A histidine sits on a helix of 2-amino-4-hydroxy-6-hydroxymethyldihydropteridine pyrophosphokinase, a folate-pathway enzyme from Spirochaetota. Beside it, greasy side chains line the seam between helix and sheet, where an 81-residue minibinder is modelled to dock. Nothing here is measured: every structure and outcome is a prediction.

Target sequence: MENIAYFSLGSNIEPSLQYLKDGLHELSKKFTCQSISSVYKTQPVGDTDQPFFLNICAKYTTSMNDPFEVLAIINEIETKLGRIRNPLRTKGPRVIDIDILLFNTMDIKTDRLIIPHSSMFERNFVLIPLLDILDEEKKNDYKILECIARNPQLIVEKLEKIRFDR

Starting binder: MRELTPDEKLLIAIVNGEMATGKKEKLEEVLELAKKASKEIRDSLIKAIKGNIQLYDFLGGDYEDIKEAHEKFLEEVKKLN

Modelled complex:
Amino acid sequence: MENIAYFSLGSNIEPSLQYLKDGLHELSKKFTCQSISSVYKTQPVGDTDQPFFLNICAKYTTSMNDPFEVLAIINEIETKLGRIRNPLRTKGPRVIDIDILLFNTMDIKTDRLIIPHSSMFERNFVLIPLLDILDEEKKNDYKILECIARNPQLIVEKLEKIRFDR
Amino acid sequence: MRELTPDEKLLIAIVNGEMATGKKEKLEEVLELAKKASKEIRDSLIKAIKGNIQLYDFLGGDYEDIKEAHEKFLEEVKKLN
Repeated sequence: MENIAYFSLGSNIEPSLQYLKDGLHELSKKFTCQSISSVYKTQPVGDTDQPFFLNICAKYTTSMNDPFEVLAIINEIETKLGRIRNPLRTKGPRVIDIDILLFNTMDIKTDRLIIPHSSMFERNFVLIPLLDILDEEKKNDYKILECIARNPQLIVEKLEKIRFDR
Repeated sequence: MRELTPDEKLLIAIVNGEMATGKKEKLEEVLELAKKASKEIRDSLIKAIKGNIQLYDFLGGDYEDIKEAHEKFLEEVKKLN
């Protein structure tokens, strides 16, 4: 069975763009990428001393029917990437945040997992990239544009496509 | 035992990411499945290939050869439609 999952990935630890790429690549080992948003430079919430984030949203498909299994994979990826930066792993910093935003049309509200993601509708650094990849029906059903207008207008700046040396 | 249909075999290959590495042997296997599948599932394959191209273009660098393999594969699959 084909299931559709939307993810948000964010990082404010250098090299943050590479951590986003690594996160997407790790997801692609388990799931099939359908589309990705542009990269956005985003103002951190609350703590003005933090660096700006880079944020991206992505749409993947999977044969996994249980979103708790998808959550477990995400947690493993986050741990793996933190461990690679710090091989001692005892107190490695979190280099990437990966959240499940939507899983098909499911509505899940448990202690371990909330889908749609509990905070996504209050976070323009999620919603603005999500607009790049979300179909029109879901945009209307979740009133995404209305949420964006109501939320705090922190900086969310689209970055142009980045070219890398070969 | 129930044998999977051509559509089911192709869909499983798509969602399990069997073509993601761009290895010739895997792409050839998926192409043979696509020849036997319905247009509906071949259209799903085309979407997945385009997603991979977008991903590997974004990843850049060491993934350029994989992106090019998917671009060539996309053209082969389109010929089936």

The binder's third helix lies along that seam, while its first reaches the target's Thr32 and nearby loops. Each step modifies the running best, initially this starting design.

The first step changes Asn16 to Arg in the binder's first helix, where the asparagine hydrogen-bonds to the target's Ser63. The substitution is predicted to weaken binding greatly and is dropped. The variant has no reliable docking position; perhaps long, charged arginine fits this spot poorly.

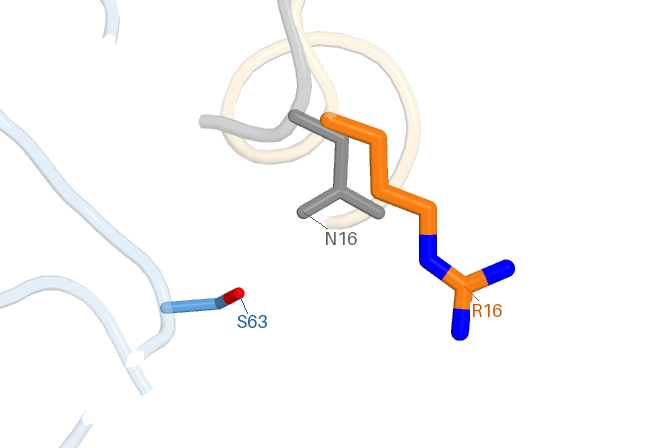
Asn16 to Arg overlaid on the earlier pose near target Ser63, with the old side chain gray, the new one orange and target residues blue. Here and below, any dashes link polar atoms that lie close in one sampled model; the description keeps to bonds found in a majority of the models.

Next come Leu11 to Tyr and Leu59 to Trp. These leucines rest against the target's Glu2 and its Lys21 and His25, respectively. The variant is predicted to be a far weaker binder and is set aside. It cannot be placed confidently, and either large ring might crowd the interface.

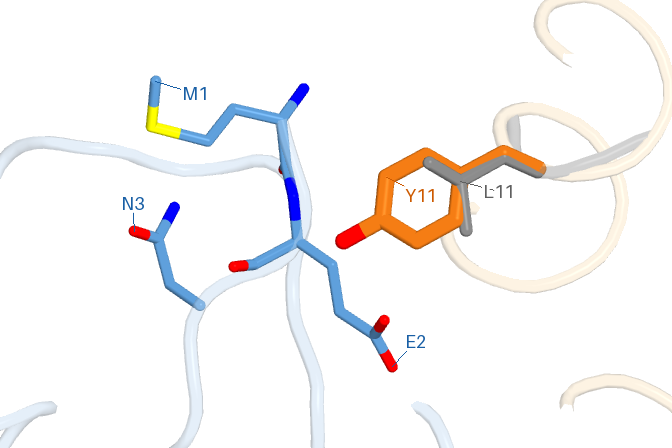
Leu11 to Tyr overlaid on the earlier pose, near target Met1, Glu2 and Asn3.

In the fourth helix, Tyr63 to Leu is paired with His70 to Tyr. The tyrosine at 63 touches and hydrogen-bonds to the target's His25; His70 has no lasting partner. Predicted binding ranks about level with the running best, which stays. Leu63 still touches His25 and Tyr70 engages nothing, suggesting that the hydrogen bond is dispensable.

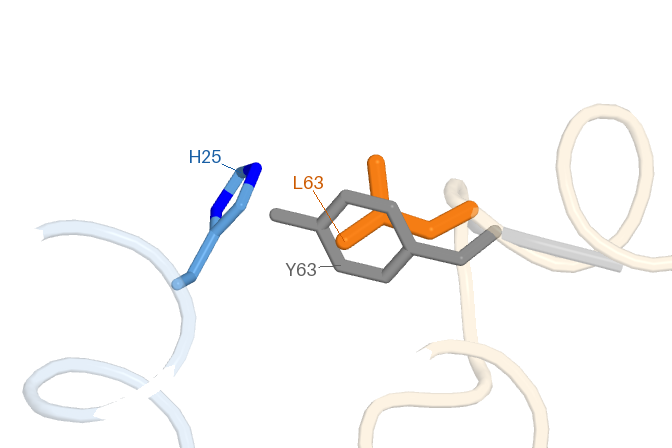
Tyr63 to Leu beside target His25.

Phe58 to Leu alters a third-helix residue nestled among the target's Leu17, Lys21, Leu24, Ile36, Val39 and Ile56. The substitution weakens predicted binding and is not kept. No dependable pose emerges. Leucine is hydrophobic too, but probably fills this pocket less completely.

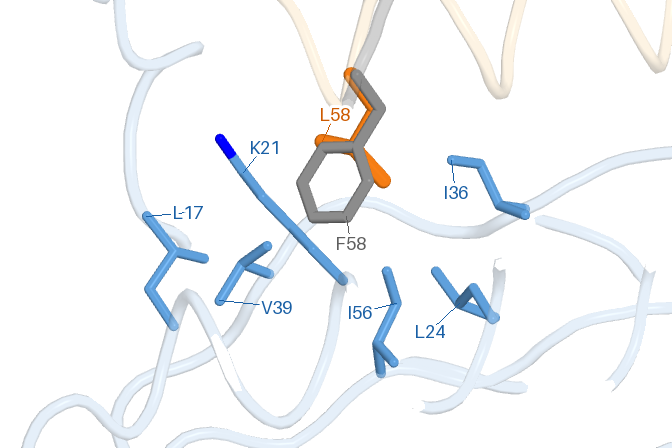
Phe58 to Leu overlaid on the earlier pose, among target Leu17, Lys21, Leu24, Ile36, Val39 and Ile56.

Leu59 to Ala and Tyr63 to Ile together change both binder residues that lean on the target's His25. This variant is expected to bind far more weakly and is discarded. Its placement is uncertain. Alanine may leave a gap, though isoleucine could share the blame.

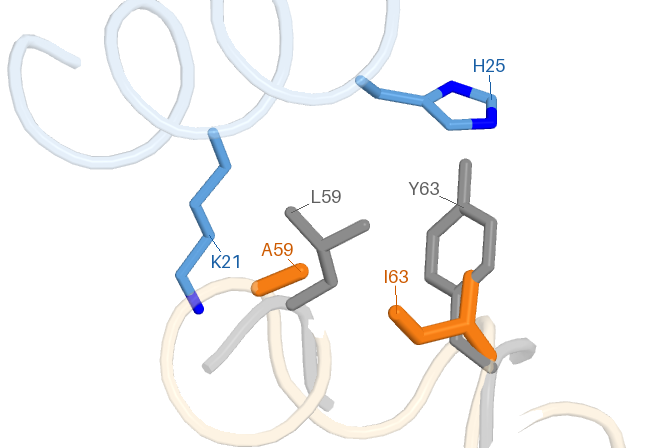
Leu59 to Ala and Tyr63 to Ile overlaid on the earlier pose, by target Lys21 and His25.

Phe58 to Glu returns to the ring in the target's greasy pocket. The variant ranks far below the running best for predicted binding and is dropped. It has no convincing pose, plausibly because burying a charge among hydrocarbons is costly.

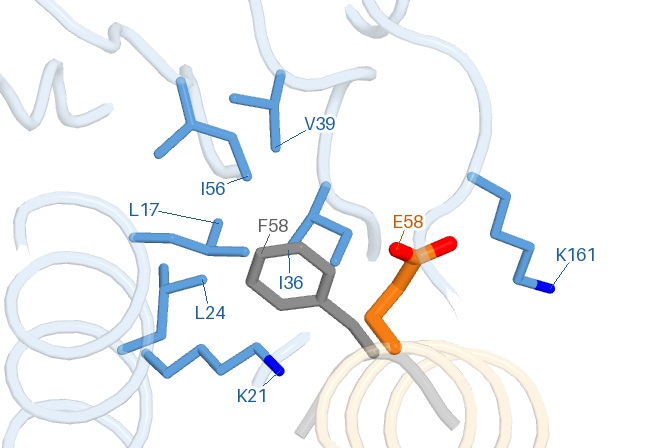
Phe58 to Glu overlaid on the earlier pose, with target Leu17, Lys21, Leu24, Ile36, Val39, Ile56 and Lys161.

Leu11 to Val accompanies Leu55 to Val. Leu11 meets the target's Glu2, while third-helix Leu55 presses against its Leu24 and Cys33. The pair greatly weakens predicted binding and is left behind. Docking is again uncertain. Valine has less reach than leucine and suits helices less well, which could matter at either position.

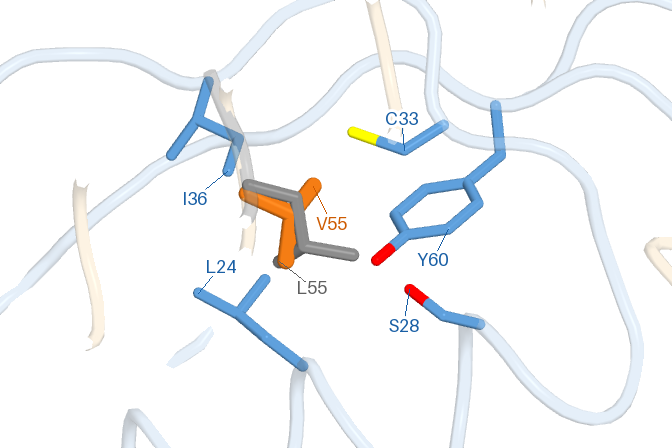
Leu55 to Val near target Leu24, Ser28, Cys33, Ile36 and Tyr60.

Ala20 to Asn falls in the loop after the binder's first helix, where alanine just grazes the target's Ser28. The variant is predicted to be a far stronger binder and becomes the running best. Asn20 hydrogen-bonds to the target's Thr32 and to the backbone of Ser28 and Phe31. The binder shifts, gaining contacts with the target's Phe164 and Arg166 while loosening its first helix. An amide can both donate and accept hydrogen bonds, which likely lets it anchor the loop.

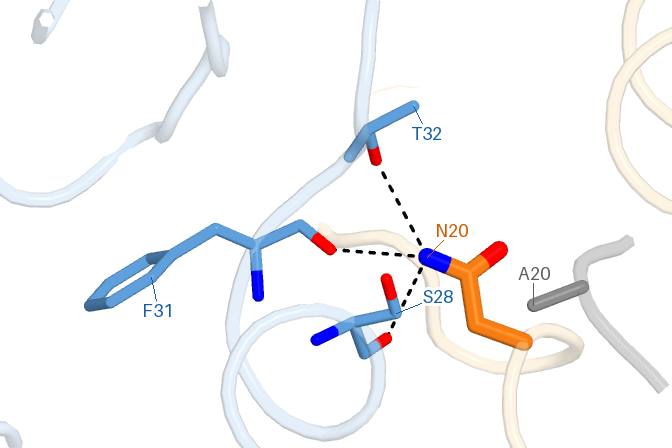
Ala20 to Asn with target Ser28, Phe31 and Thr32.

Arg2 to Lys, near the binder's start, comes with His70 to Phe. Neither original residue consistently touches the target. The variant ranks far higher for predicted binding, and both substitutions join Asn20 in the running best. Neither new side chain makes steady contact, but the pose moves again. The first helix regains contacts with the target's Glu2, Thr32 and Thr62, while hydrogen bonds to its Ser63 and Arg166 disappear. The effect seems indirect and cannot be assigned to either substitution.

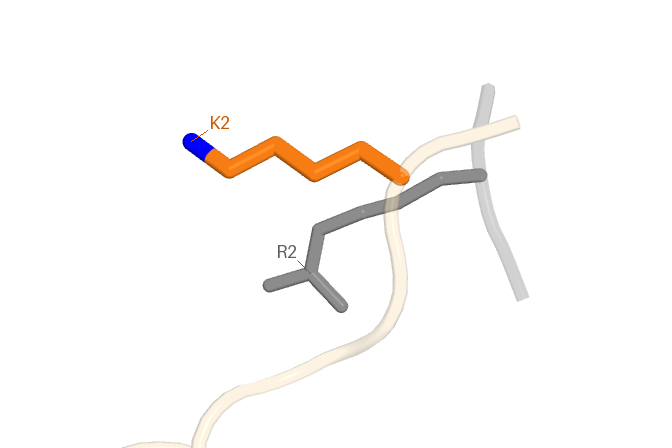
Arg2 to Lys, with no target residue close enough to draw.

Lys23 to Asp, in a loop, and Val30 to Ile, in the second helix, change two more binder residues without steady target partners. Predicted binding stays about the same, and neither is kept. Both replacements remain outside the interface, which may explain the tolerance, although binder Asn16 recovers its bond to the target's Ser63.

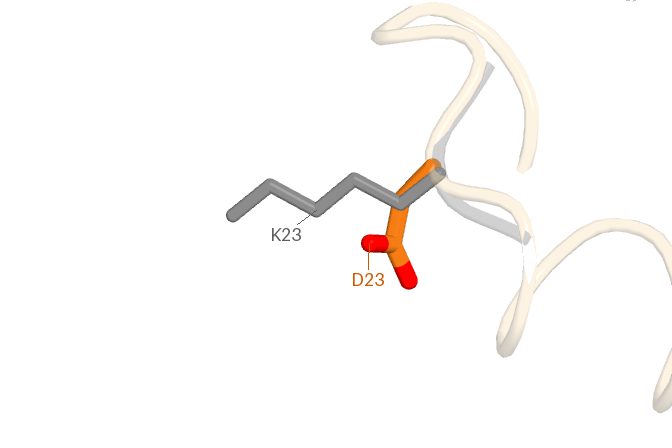
Lys23 to Asp, with no target residue within drawing range.

Val15 to Ile enlarges a first-helix residue tucked against the target's Glu2, Thr62 and Ser63. The variant is modelled as the weaker binder and is set aside. Isoleucine reaches the target's Met1 but loses Thr62, so the extra carbon may spoil a close fit.

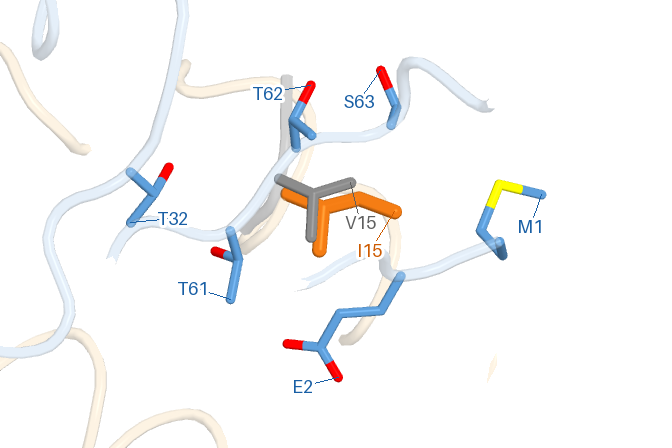
Val15 to Ile among target Met1, Glu2, Thr32, Thr61, Thr62 and Ser63.

Asn16 to Arg returns, now on a design whose asparagine only brushes the target's Lys30. It ranks below the running best for predicted binding and is dropped. Arginine also just brushes Lys30, and binder Leu11 loses the target's Glu2. With no Ser63 bond to lose this time, arginine itself seems the problem, though the contacts don't show why.

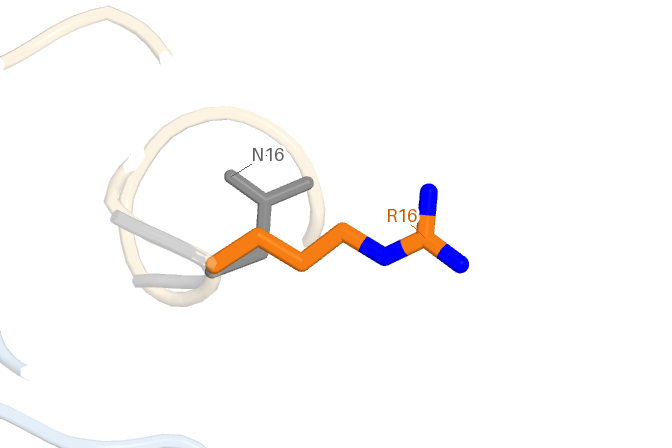
Asn16 to Arg, with no target residue near enough to show.

Ser44 to Met changes a third-helix residue with no regular target contact. The substitution is expected to weaken binding and is not kept. Methionine reaches the target's Glu2 while binder Leu11 loses it, so the new contact may simply displace a better one.

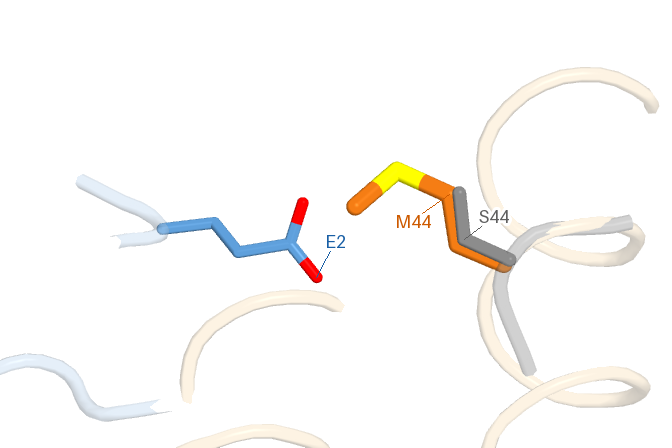
Ser44 to Met beside target Glu2.

Ala48 to Val sits one helical turn along, where alanine skims the target's Thr32, Cys33 and Gln34. The variant is predicted to be a far weaker binder and is discarded. Valine presses on Thr32 and Gln34, and its branched side chain probably keeps the helix from settling against this strand.

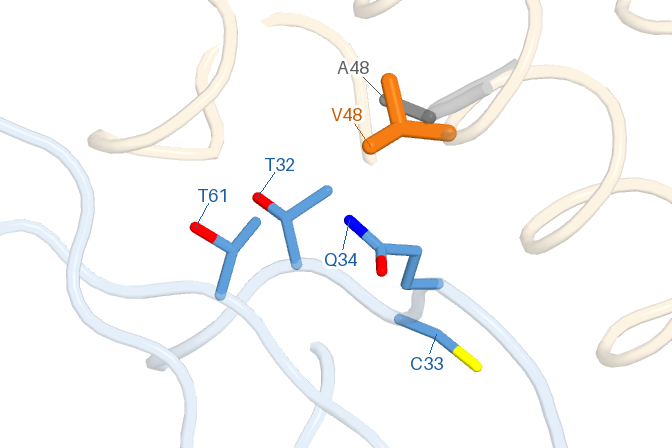
Ala48 to Val facing target Thr32, Cys33, Gln34 and Thr61.

Ile41 to Ala trims a third-helix residue that has no steady hold on the target. Predicted binding ranks about equal, and the running best stays. Alanine gains no partner, so bulk here appears to matter little to the interface.

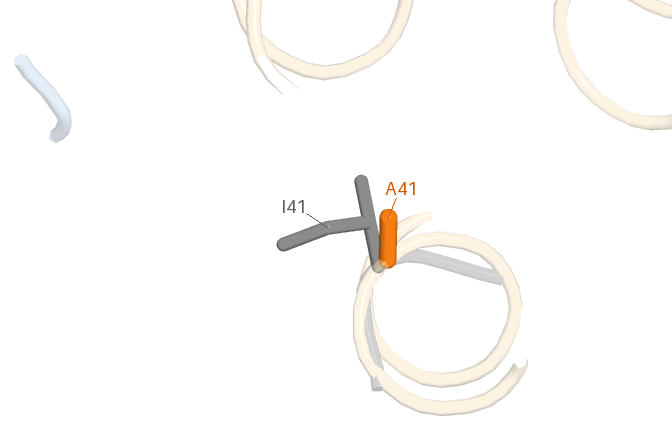
Ile41 to Ala, with no target residue close enough to appear.

Leu59 to Thr changes the binder residue lying across the target's Lys21 and His25. The substitution greatly weakens predicted binding and is dropped. Threonine touches Lys21, adding a backbone hydrogen bond, but loses His25, which binder Tyr56 picks up. Binder Gln54 also loses the target's Ser35 and Ile36. Alongside the earlier alanine and tryptophan variants, each confounded by a second substitution, this suggests that leucine's size and greasiness suit the spot.

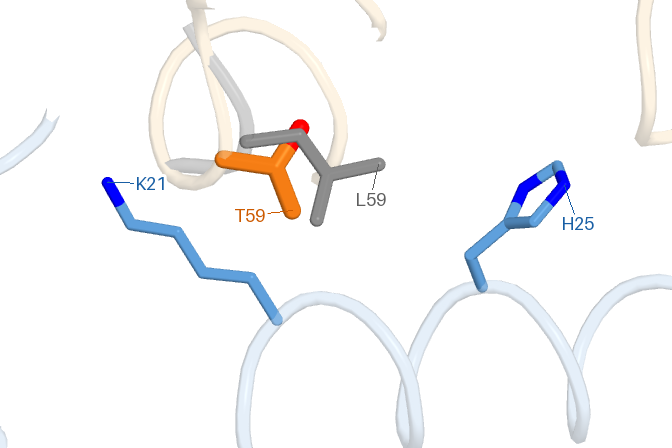
Leu59 to Thr beside target Lys21 and His25.

The overall best carries Arg2 to Lys, Ala20 to Asn and His70 to Phe. It ranks far above the start for predicted binding, with a confidently modelled interface.

Final binder: MKELTPDEKLLIAIVNGEMNTGKKEKLEEVLELAKKASKEIRDSLIKAIKGNIQLYDFLGGDYEDIKEAFEKFLEEVKKLN

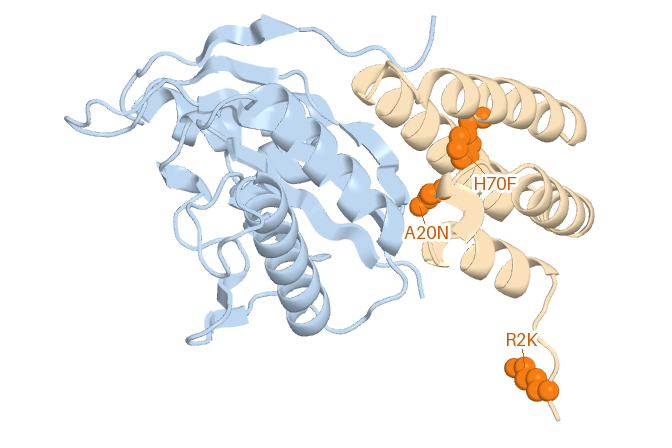
The final complex, with the target pale blue, the binder pale orange and the substituted side chains as orange spheres.

For this target, the predictions favor an aromatic ring at binder position 58, filling the pocket around the target's Leu24 and Ile36, flanked by leucines at 55 and 59. They favor asparagine at binder position 20 to hydrogen-bond around the target's Thr32, and compact side chains at 15 and 48. Binder Leu11, the backbone of Ile14, Gln54 and Tyr63 complete the interface, though leucine appears tolerable at 63. Lys2 and Phe70 are favored as a pair, without direct contacts.

The predictions argue against charge or a smaller side chain at binder position 58, threonine at 59, arginine at 16, and extra bulk at 15, 44 or 48, even when that bulk makes new contacts.